# Reshaping a Nanobody's Loops against an RNA Polymerase Alpha Subunit

The target is the DNA-directed RNA polymerase subunit alpha from Planctomycetota, part of the enzyme that copies DNA into RNA. The chain used here may be only one domain of it.

Target sequence: MARTRIPLDQQWVAEQKKTRMLASAVAELELDVRTVNGLEEAGVLYVSELIELTRAELDRIPNFGSKSVERIIQVLGEHGLALRSSWSSPAR

The binder is a nanobody, a single antibody domain that usually meets its target through three loops, CDR1, CDR2 and CDR3. Residues are numbered sequentially along each chain shown.

Starting nanobody: EVQLVESGGGTVQPGGSLRLSCEVSGTDFRIFIAGWDRQAPGKQRELVATIFNNGFAFYADSVKGRFAISRDKDKNTVYLEMNNLKPEDTAVYYCDVKWRRRGGLAAQTSWGQGTQVTVSS

The two are predicted to dock like this:
Amino acid sequence: MARTRIPLDQQWVAEQKKTRMLASAVAELELDVRTVNGLEEAGVLYVSELIELTRAELDRIPNFGSKSVERIIQVLGEHGLALRSSWSSPAR
Amino acid sequence: EVQLVESGGGTVQPGGSLRLSCEVSGTDFRIFIAGWDRQAPGKQRELVATIFNNGFAFYADSVKGRFAISRDKDKNTVYLEMNNLKPEDTAVYYCDVKWRRRGGLAAQTSWGQGTQVTVSS
Repeated sequence: MARTRIPLDQQWVAEQKKTRMLASAVAELELDVRTVNGLEEAGVLYVSELIELTRAELDRIPNFGSKSVERIIQVLGEHGLALRSSWSSPAR
Repeated sequence: EVQLVESGGGTVQPGGSLRLSCEVSGTDFRIFIAGWDRQAPGKQRELVATIFNNGFAFYADSVKGRFAISRDKDKNTVYLEMNNLKPEDTAVYYCDVKWRRRGGLAAQTSWGQGTQVTVSS
């Protein structure tokens, strides 16, 4: 008999970690203070808000350092998250 | 859920001006980023202007100096003043907002149905 660990249990734990990360403030991410301050000044306070931005929108946030956007993408990726990928074509 | 109502589009001659409005309504929401994008026939959708919660505005290079984005937080309305319009500005213009329900953790992006701007020579 193979006593297989239930994949649902492991998936459920992963989903709970993701949900907790989405609820986290951007200040809790491993980002430098300049990057966090730029996000907060723009009104992006939570990870759930941050992932609603596309790369192009993130590039527009003022007062970022030259590596802030890439670091944000990297940190999100480490938690299984990503920026919103692209614009959808309207209608169709 | 929020509803976006866009207005102000139309047909103008080159050099003319238009002012687009986007009124956002709903229950217990807060907009944290707003903007306008556009899509011309046969082209990909492109960002035109973005306004952040602190009032800072960003513009695409093709519209800098001619367009001005603003918002009225009391009325939850986003504006795009378009001056010195060119045929290349002909497109459907979409208002977009990133918002959060007050007390909620999830943020969302909503778009309007778009308003046609035509600059005819």

Every structure and every binding outcome below is computed; none has been measured at the bench. The model does not settle how the starting design sits on the target, so none of its contacts can be trusted yet. Its loops still give us something to reason from. CDR1 carries Phe32 and Ile33, CDR2 carries Phe52 and Phe58, and CDR3 is rich in arginine. Each mutant is compared with the parent, the best design so far, and replaces it only if it ranks better.

1. The first mutant is F32L + F52Y + F58L + K98N. It touches all three loops of the binder: two aromatic rings become leucine, Phe52 gains a hydroxyl, and Lys98 in CDR3 loses its positive charge. What the old residues touch is unresolved. The mutant ranks worse than the parent, which stays in place. The new side chains have no reliable placement either, so contacts cannot explain the result. Losing two rings and a charge may contribute, but four mutations arrive together and none can be singled out.

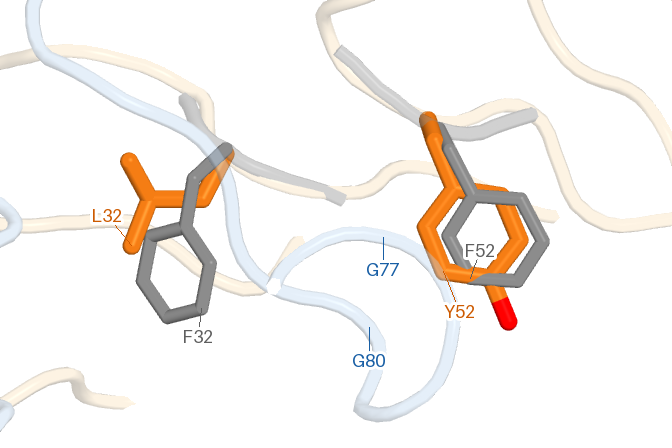
Close-up of F52Y and F32L near target residues Gly77 and Gly80, with the old side chains gray, the new ones orange and the target blue; the old binder is laid onto the new pose. In every panel, a dashed line is a polar contact in that particular model; the text goes by what most predictions agree on, which may be fewer bonds.

2. Next comes A107V + T109V, both late in the binder's CDR3. Ala107 is small and Thr109 carries a hydroxyl that could hydrogen-bond, though the parent's model does not show to what. Predicted affinity is lower, and the parent is kept. Valine adds bulk at 107 and removes the hydroxyl at 109. Either could hurt, but with no dependable pose this remains a guess.

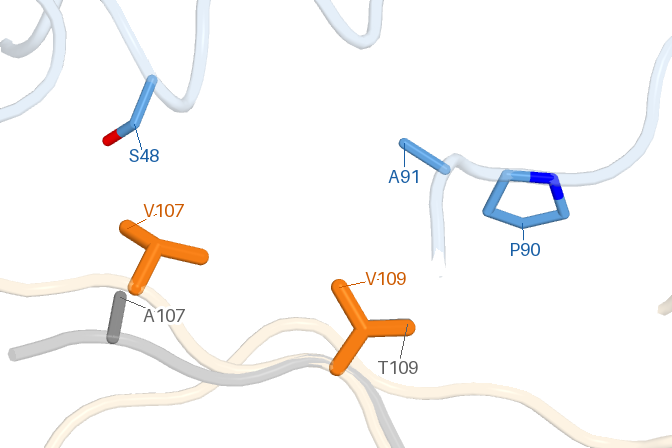
Close-up of A107V and T109V near target residues Ser48, Pro90 and Ala91, with the old binder laid onto the new pose.

3. F32A + N54S trims two loops at once. Phe32 in CDR1 loses its whole ring, and Asn54 in CDR2 is exchanged for a shorter polar residue. Their roles in the parent are still undefined. This mutant is expected to be a weaker binder, so the parent does not change. Alanine offers much less hydrophobic surface than phenylalanine, which is a possible cause, but no modelled contact confirms it.

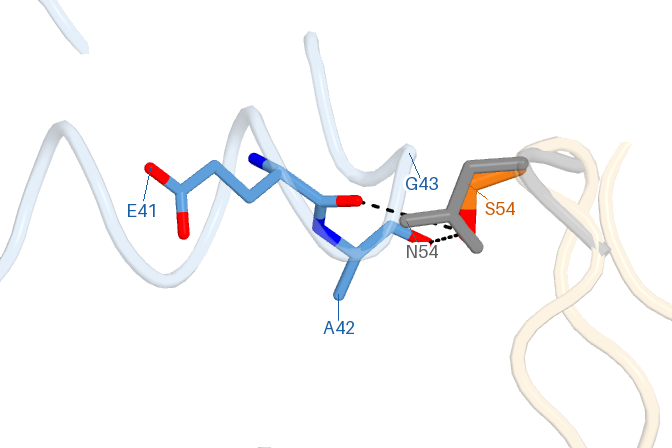
Close-up of N54S near target residues Glu41, Ala42 and Gly43, with the old binder laid onto the new pose.

4. F32R + I33M changes two neighbors in the binder's CDR1. Phe32 gives way to a long, positively charged arginine, while Ile33 becomes methionine, which is also hydrophobic but unbranched and more flexible. Neither old residue has a known partner. The mutant scores below the parent and is dropped. The swap at 32 is the more drastic in chemical terms, yet the pair was tested together and the model gives no contacts to divide the blame.

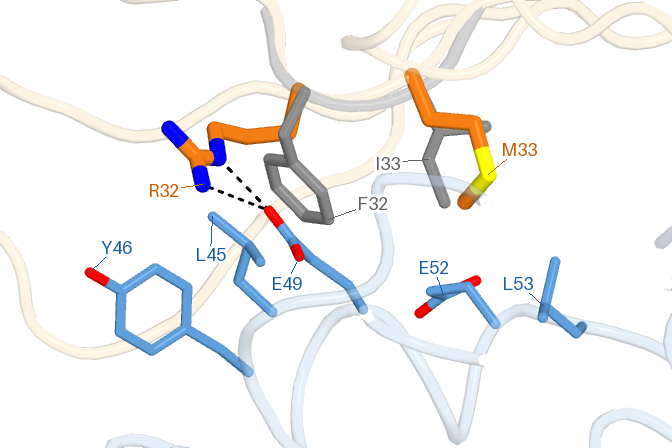
Close-up of F32R and I33M near target residues Leu45, Tyr46, Glu49, Glu52 and Leu53, with the old binder laid onto the new pose.

5. F52A + F58Q removes both aromatic rings from CDR2, leaving a small methyl group at 52 and a polar amide at 58. Where those rings rest in the parent is not established. The change is predicted to destabilize the complex, and the parent carries on. Loss of aromatic surface is a reasonable suspicion, though the unresolved pose cannot support it directly.

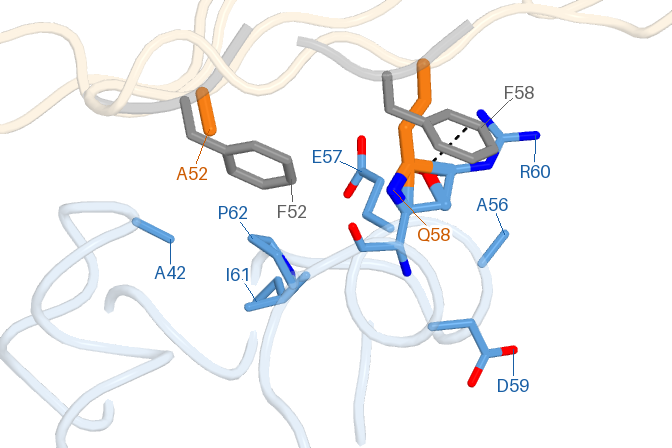
Close-up of F58Q and F52A near target residues Ala42, Ala56, Glu57, Asp59, Arg60, Ile61 and Pro62.

6. F52Y + R100Q + L105K + A107L combines one CDR2 mutation with three in CDR3. Tyrosine keeps the ring at 52, glutamine removes a charge at 100, lysine puts one where Leu105 was greasy, and leucine enlarges position 107. The parent's contacts at all four sites are unknown. This mutant ranks worse, and the parent survives again. Swapping a hydrophobic side chain for a charged one at 105 may be costly, but the contacts are silent on which mutation matters.

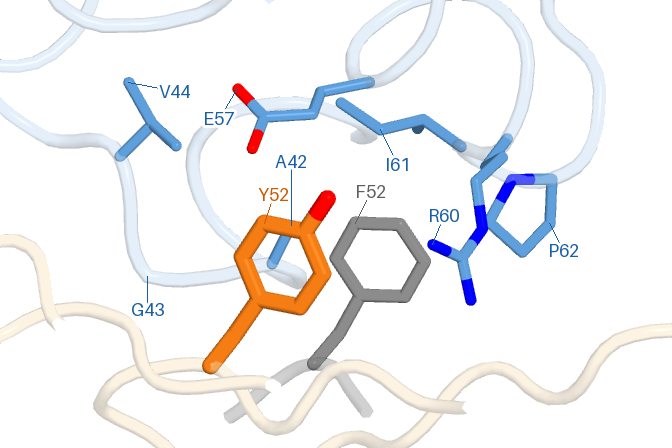
Close-up of F52Y near target residues Ala42, Gly43, Val44, Glu57, Arg60, Ile61 and Pro62.

7. F32Y + F52R + N53Q + Q108R spans all three loops. Phe32 gains a hydroxyl, Asn53 is lengthened, and arginine enters at both 52 and 108. None of the four original residues has a defined partner. Predicted affinity is lower than the parent's, so nothing is carried forward. Arginine at 52 gives up an aromatic ring for a charge, which may not suit that spot. The model offers no contacts to test the idea.

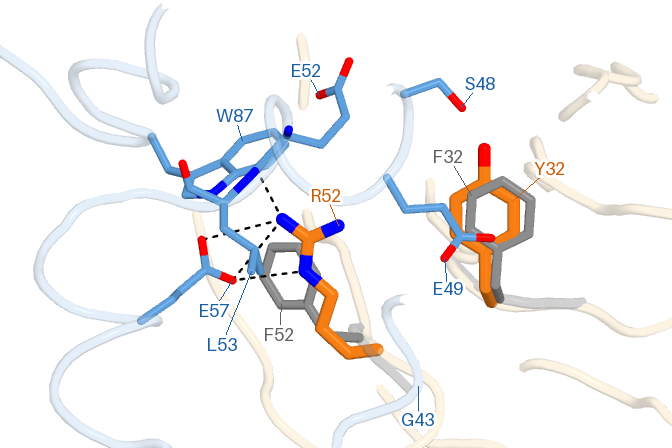
Close-up of F52R and F32Y near target residues Gly43, Ser48, Glu49, Glu52, Leu53, Glu57 and Trp87, with the old binder laid onto the new pose.

8. L105I + A106M works at the tip of CDR3. Leu105 takes on a branched shape of similar size, and the small Ala106 becomes a long hydrophobic methionine. Their earlier contacts are unresolved. This mutant ranks far better and becomes the new parent. It also has a confident pose: Ile105 lies against the target's Leu22 and Ala23, its backbone hydrogen-bonds to Ser48, and Met106 reaches Leu22. Added hydrophobic contact with the target probably helps, although the two mutations are not separated.

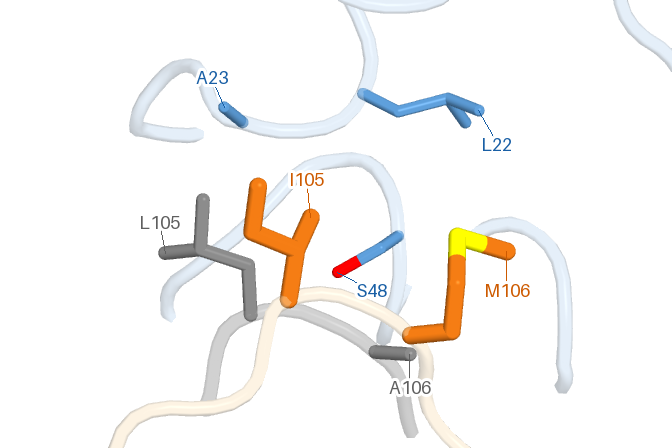
Close-up of L105I and A106M near target residues Leu22, Ala23 and Ser48.

9. With a pose in hand, old contacts can be read. F58Q + R100E alters Phe58, which rests on the target's Arg60, and Arg100, which packs against Tyr46 and Glu49 and forms a salt bridge with Glu49. The mutant scores far below the parent, which is retained. The confident placement vanishes, so no new contacts can be listed. Glutamate at 100 would bring a negative charge toward the negative Glu49, a likely penalty, but F58Q may share responsibility.

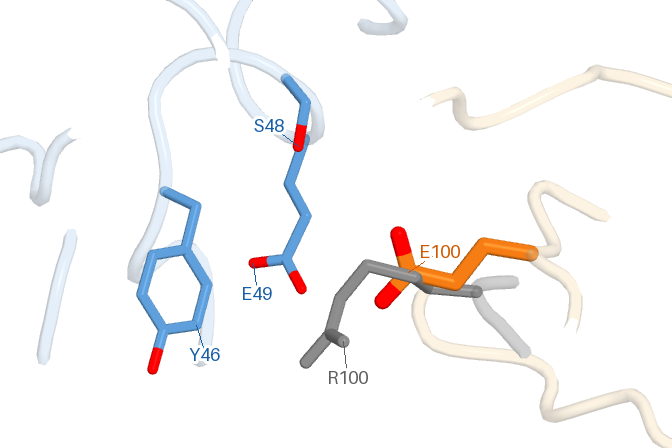
Close-up of R100E near target residues Tyr46, Ser48 and Glu49.

10. R102P + M106P puts two prolines into CDR3. Arg102 has no steady contact with the target, whereas Met106 packs on Leu22. The pair is predicted to destabilize the complex severely, and the parent stands. Again the pose is lost. Proline is rigid and shorter than methionine, so position 106 probably loses its reach toward Leu22. The data do not isolate that mutation from R102P.

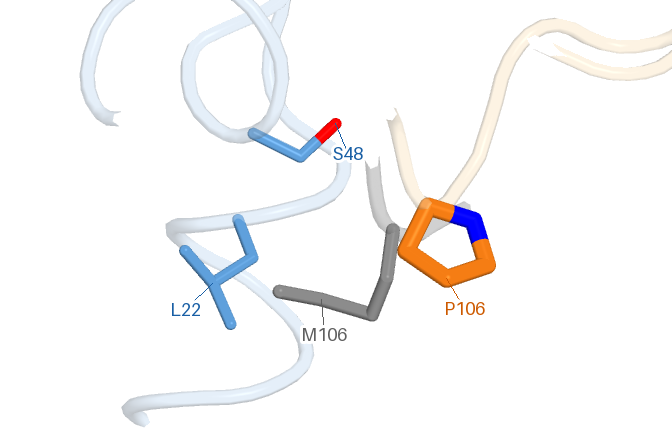
Close-up of M106P near target residues Leu22 and Ser48.

11. F58W + R100Y returns to two sites already examined. Phe58 still sits on Arg60, and Arg100 still pairs with Glu49 while packing on Tyr46. This mutant is expected to be a far weaker binder, so the parent is unchanged. No trustworthy contacts remain. Both replacements are large aromatics, and crowding is one possible explanation, but either position could be at fault.

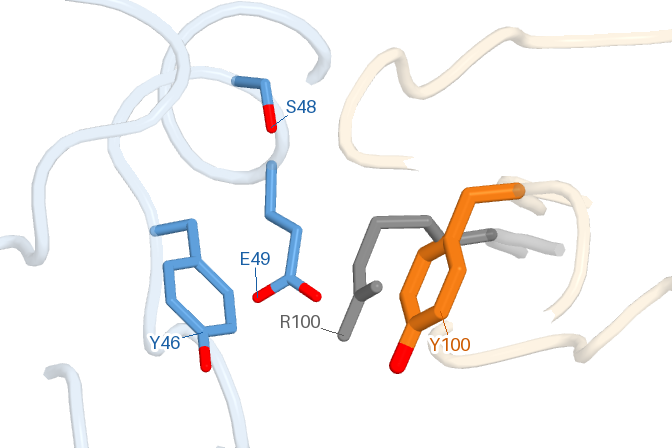
Close-up of R100Y near target residues Tyr46, Ser48 and Glu49.

12. R30N + A107Y pairs CDR1 with CDR3. Arg30 forms a salt bridge with the target's Glu49 and its side chain hydrogen-bonds to the backbone of Gly43; Ala107 packs on Glu49. Predicted affinity falls far below the parent's, and the mutant is set aside. The pose dissolves once more. Asparagine has no charge to offer Glu49, and tyrosine is much bulkier than alanine. Both are plausible costs, and they cannot be told apart here.

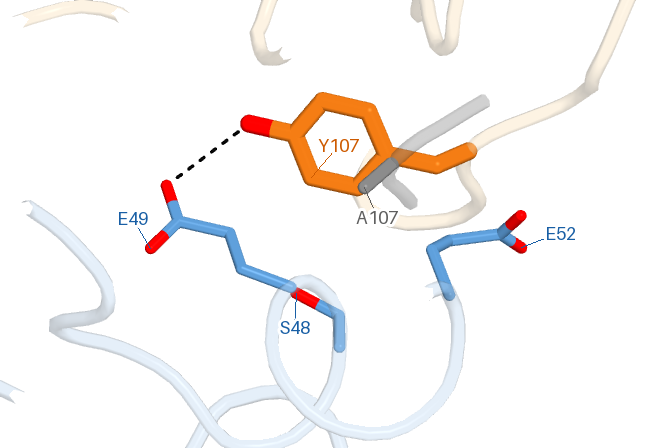
Close-up of A107Y near target residues Ser48, Glu49 and Glu52.

13. F52Y + R100S again visits CDR2 and CDR3. Phe52 packs on Ala42, Arg60 and Ile61, and Arg100 holds its salt bridge with Glu49. The mutant ranks better and becomes the parent. Tyr52 keeps its packing on Ala42 and Ile61 and hydrogen-bonds to the backbone of Glu57; Ser100 hydrogen-bonds to Glu49. Elsewhere Arg30 now packs on Leu45 and the backbone of Gly104 bonds to Ser48, while Ile105 loses its listed contacts. The new polar bonds may outweigh the lost salt bridge, since Arg30 can still offer Glu49 a positive charge.

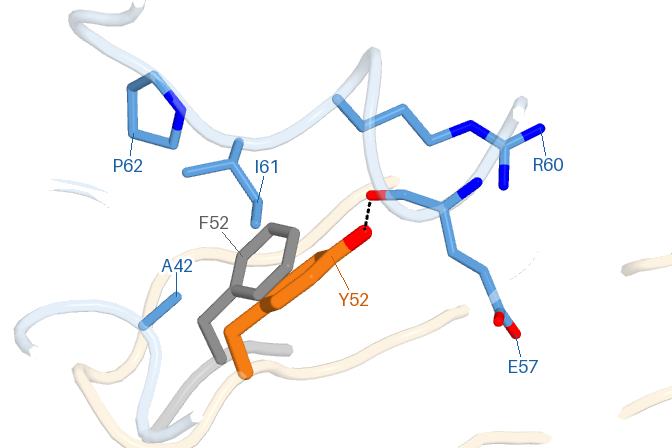
Close-up of F52Y near target residues Ala42, Glu57, Arg60, Ile61 and Pro62.

14. Y52F + N54Q + G104L + I105L starts from that new parent. Tyr52 bonds to the backbone of Glu57, Asn54 bonds to the backbone of Glu41 and packs on it, Gly104 bonds through its own backbone to Ser48, and Ile105 only grazes Ser48. The result ranks worse, and the parent is kept. Packing grows: Phe52 adds Arg60 and Pro62, Leu105 reaches Thr19 and Ala23, Ala107 meets Glu52, and Trp111 meets Trp87. But the hydrogen bonds at 52, 54 and 104 disappear. Their loss probably costs more than the extra packing returns.

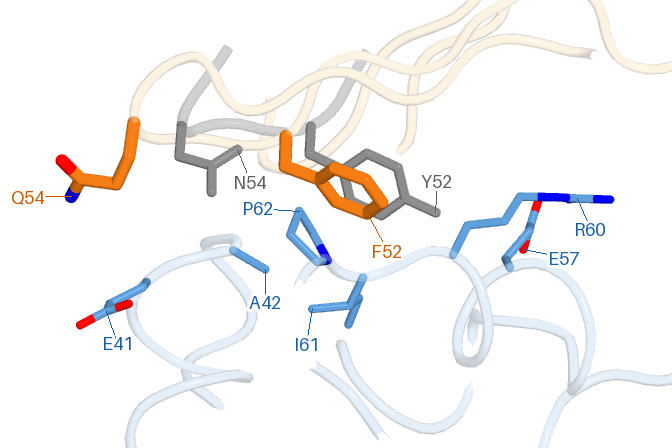
Close-up of Y52F and N54Q near target residues Glu41, Ala42, Glu57, Arg60, Ile61 and Pro62.

15. N54A + I105V + A107E + T109S begins with Asn54 bonded to the backbone of Glu41, Ile105 in slight contact with Ser48, Ala107 packed on Ser48 and Glu49, and Thr109 hydrogen-bonded to Glu52. The mutant scores far below the parent and is discarded. Ala54 and Ser109 keep only faint contacts, without those bonds, and Val105 changes little. Glu107 packs on Ser48 and Glu52, placing like charges close together. That repulsion, along with the lost bonds, likely hurts, but no single mutation is isolated.

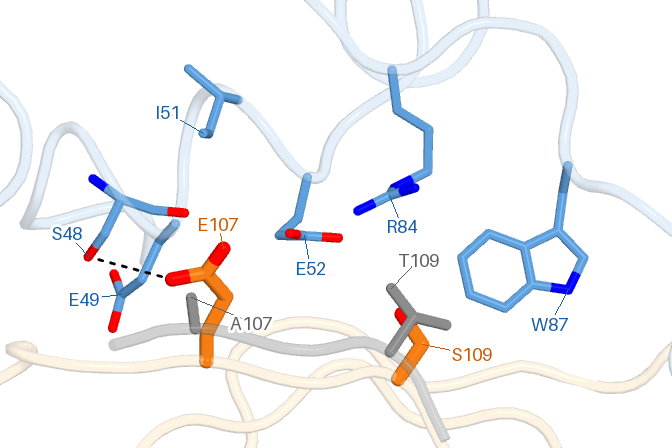
Close-up of A107E and T109S near target residues Ser48, Glu49, Ile51, Glu52, Arg84 and Trp87.

16. I33M + F58Y + R102P + Q108M covers all three loops. Ile33 packs on Leu53, Phe58 on Arg60, Arg102 has no lasting contact, and Gln108 makes only slight contact with Glu52. The combination is predicted to stabilize the complex relative to the parent, and so it takes the parent's place. Met33 keeps Leu53 and adds Glu57; Tyr58 stays on Arg60; positions 102 and 108 look much as before. Phe32 also gains Leu53, and Trp111 gains Trp87. Methionine's longer, flexible chain may explain the added contact at 33, but the four mutations share the credit.

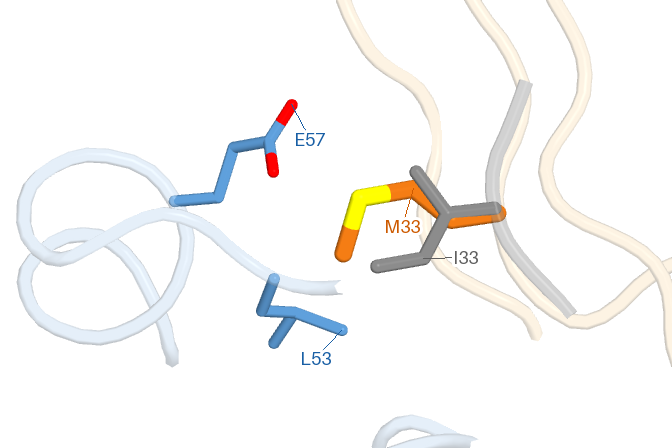
Close-up of I33M near target residues Leu53 and Glu57.

This last mutant is the best design overall. It ranks far better than the starting nanobody, and its modelled interface is confident.

Final nanobody: EVQLVESGGGTVQPGGSLRLSCEVSGTDFRIFMAGWDRQAPGKQRELVATIYNNGFAYYADSVKGRFAISRDKDKNTVYLEMNNLKPEDTAVYYCDVKWSRPGGIMAMTSWGQGTQVTVSS

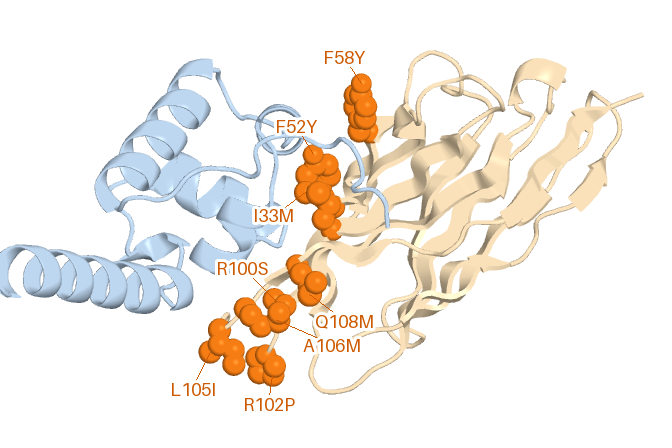
The whole final complex, with the target pale blue, the binder pale orange, and the side chains that differ from the start shown as orange spheres.

What does this target want from a binder? The modelled site is rich in acid, with Glu41, Glu49, Glu52 and Glu57, and has hydrophobic footholds at Leu53, Ile61, Pro62 and Trp87.

The predictions favor positive charge where it can meet those acids. Arg30 pairs with Glu49 and Lys98 with Glu57, though Lys98 also lies near the target's like-charged Arg84. Replacing either arrives with a loss, always in company. Position 100 is subtler: serine is accepted while glutamine, glutamate and tyrosine appear in losing mutants, so a small hydrogen-bonding residue seems enough there.

In CDR2, the predictions favor tyrosine at 52, which joins packing to a hydrogen bond, although F52Y also appears in two losing combinations. Asn54 seems worth keeping, since serine, glutamine and alanine all come with losses. At 58 an aromatic ring over Arg60 looks suitable, but tryptophan appears in a losing pair, so size may matter.

In CDR1, Phe32 packs on Glu49, Glu52 and Leu53, and no mutant replacing it wins. Methionine at 33 is favored in the final design, despite losing alongside F32R.

In CDR3, keep Ala107 small and uncharged, Thr109 able to hydrogen-bond to Glu52, and Gly104 free to bond through its backbone. Isoleucine at 105 and methionine at 106 arrive with the largest predicted gain, while proline at 106 is suspect. Proline at 102 appears in both a losing and a winning mutant, so it seems tolerable. Trp111, with Asp37, Arg45 and Leu47 from the framework, covers Trp87.

Above all, the predictions advise against adding negative charge near the glutamates, or trading well-placed hydrogen bonds for extra greasy surface. Most mutations were tested in groups, so these remain preferences to test, not rules.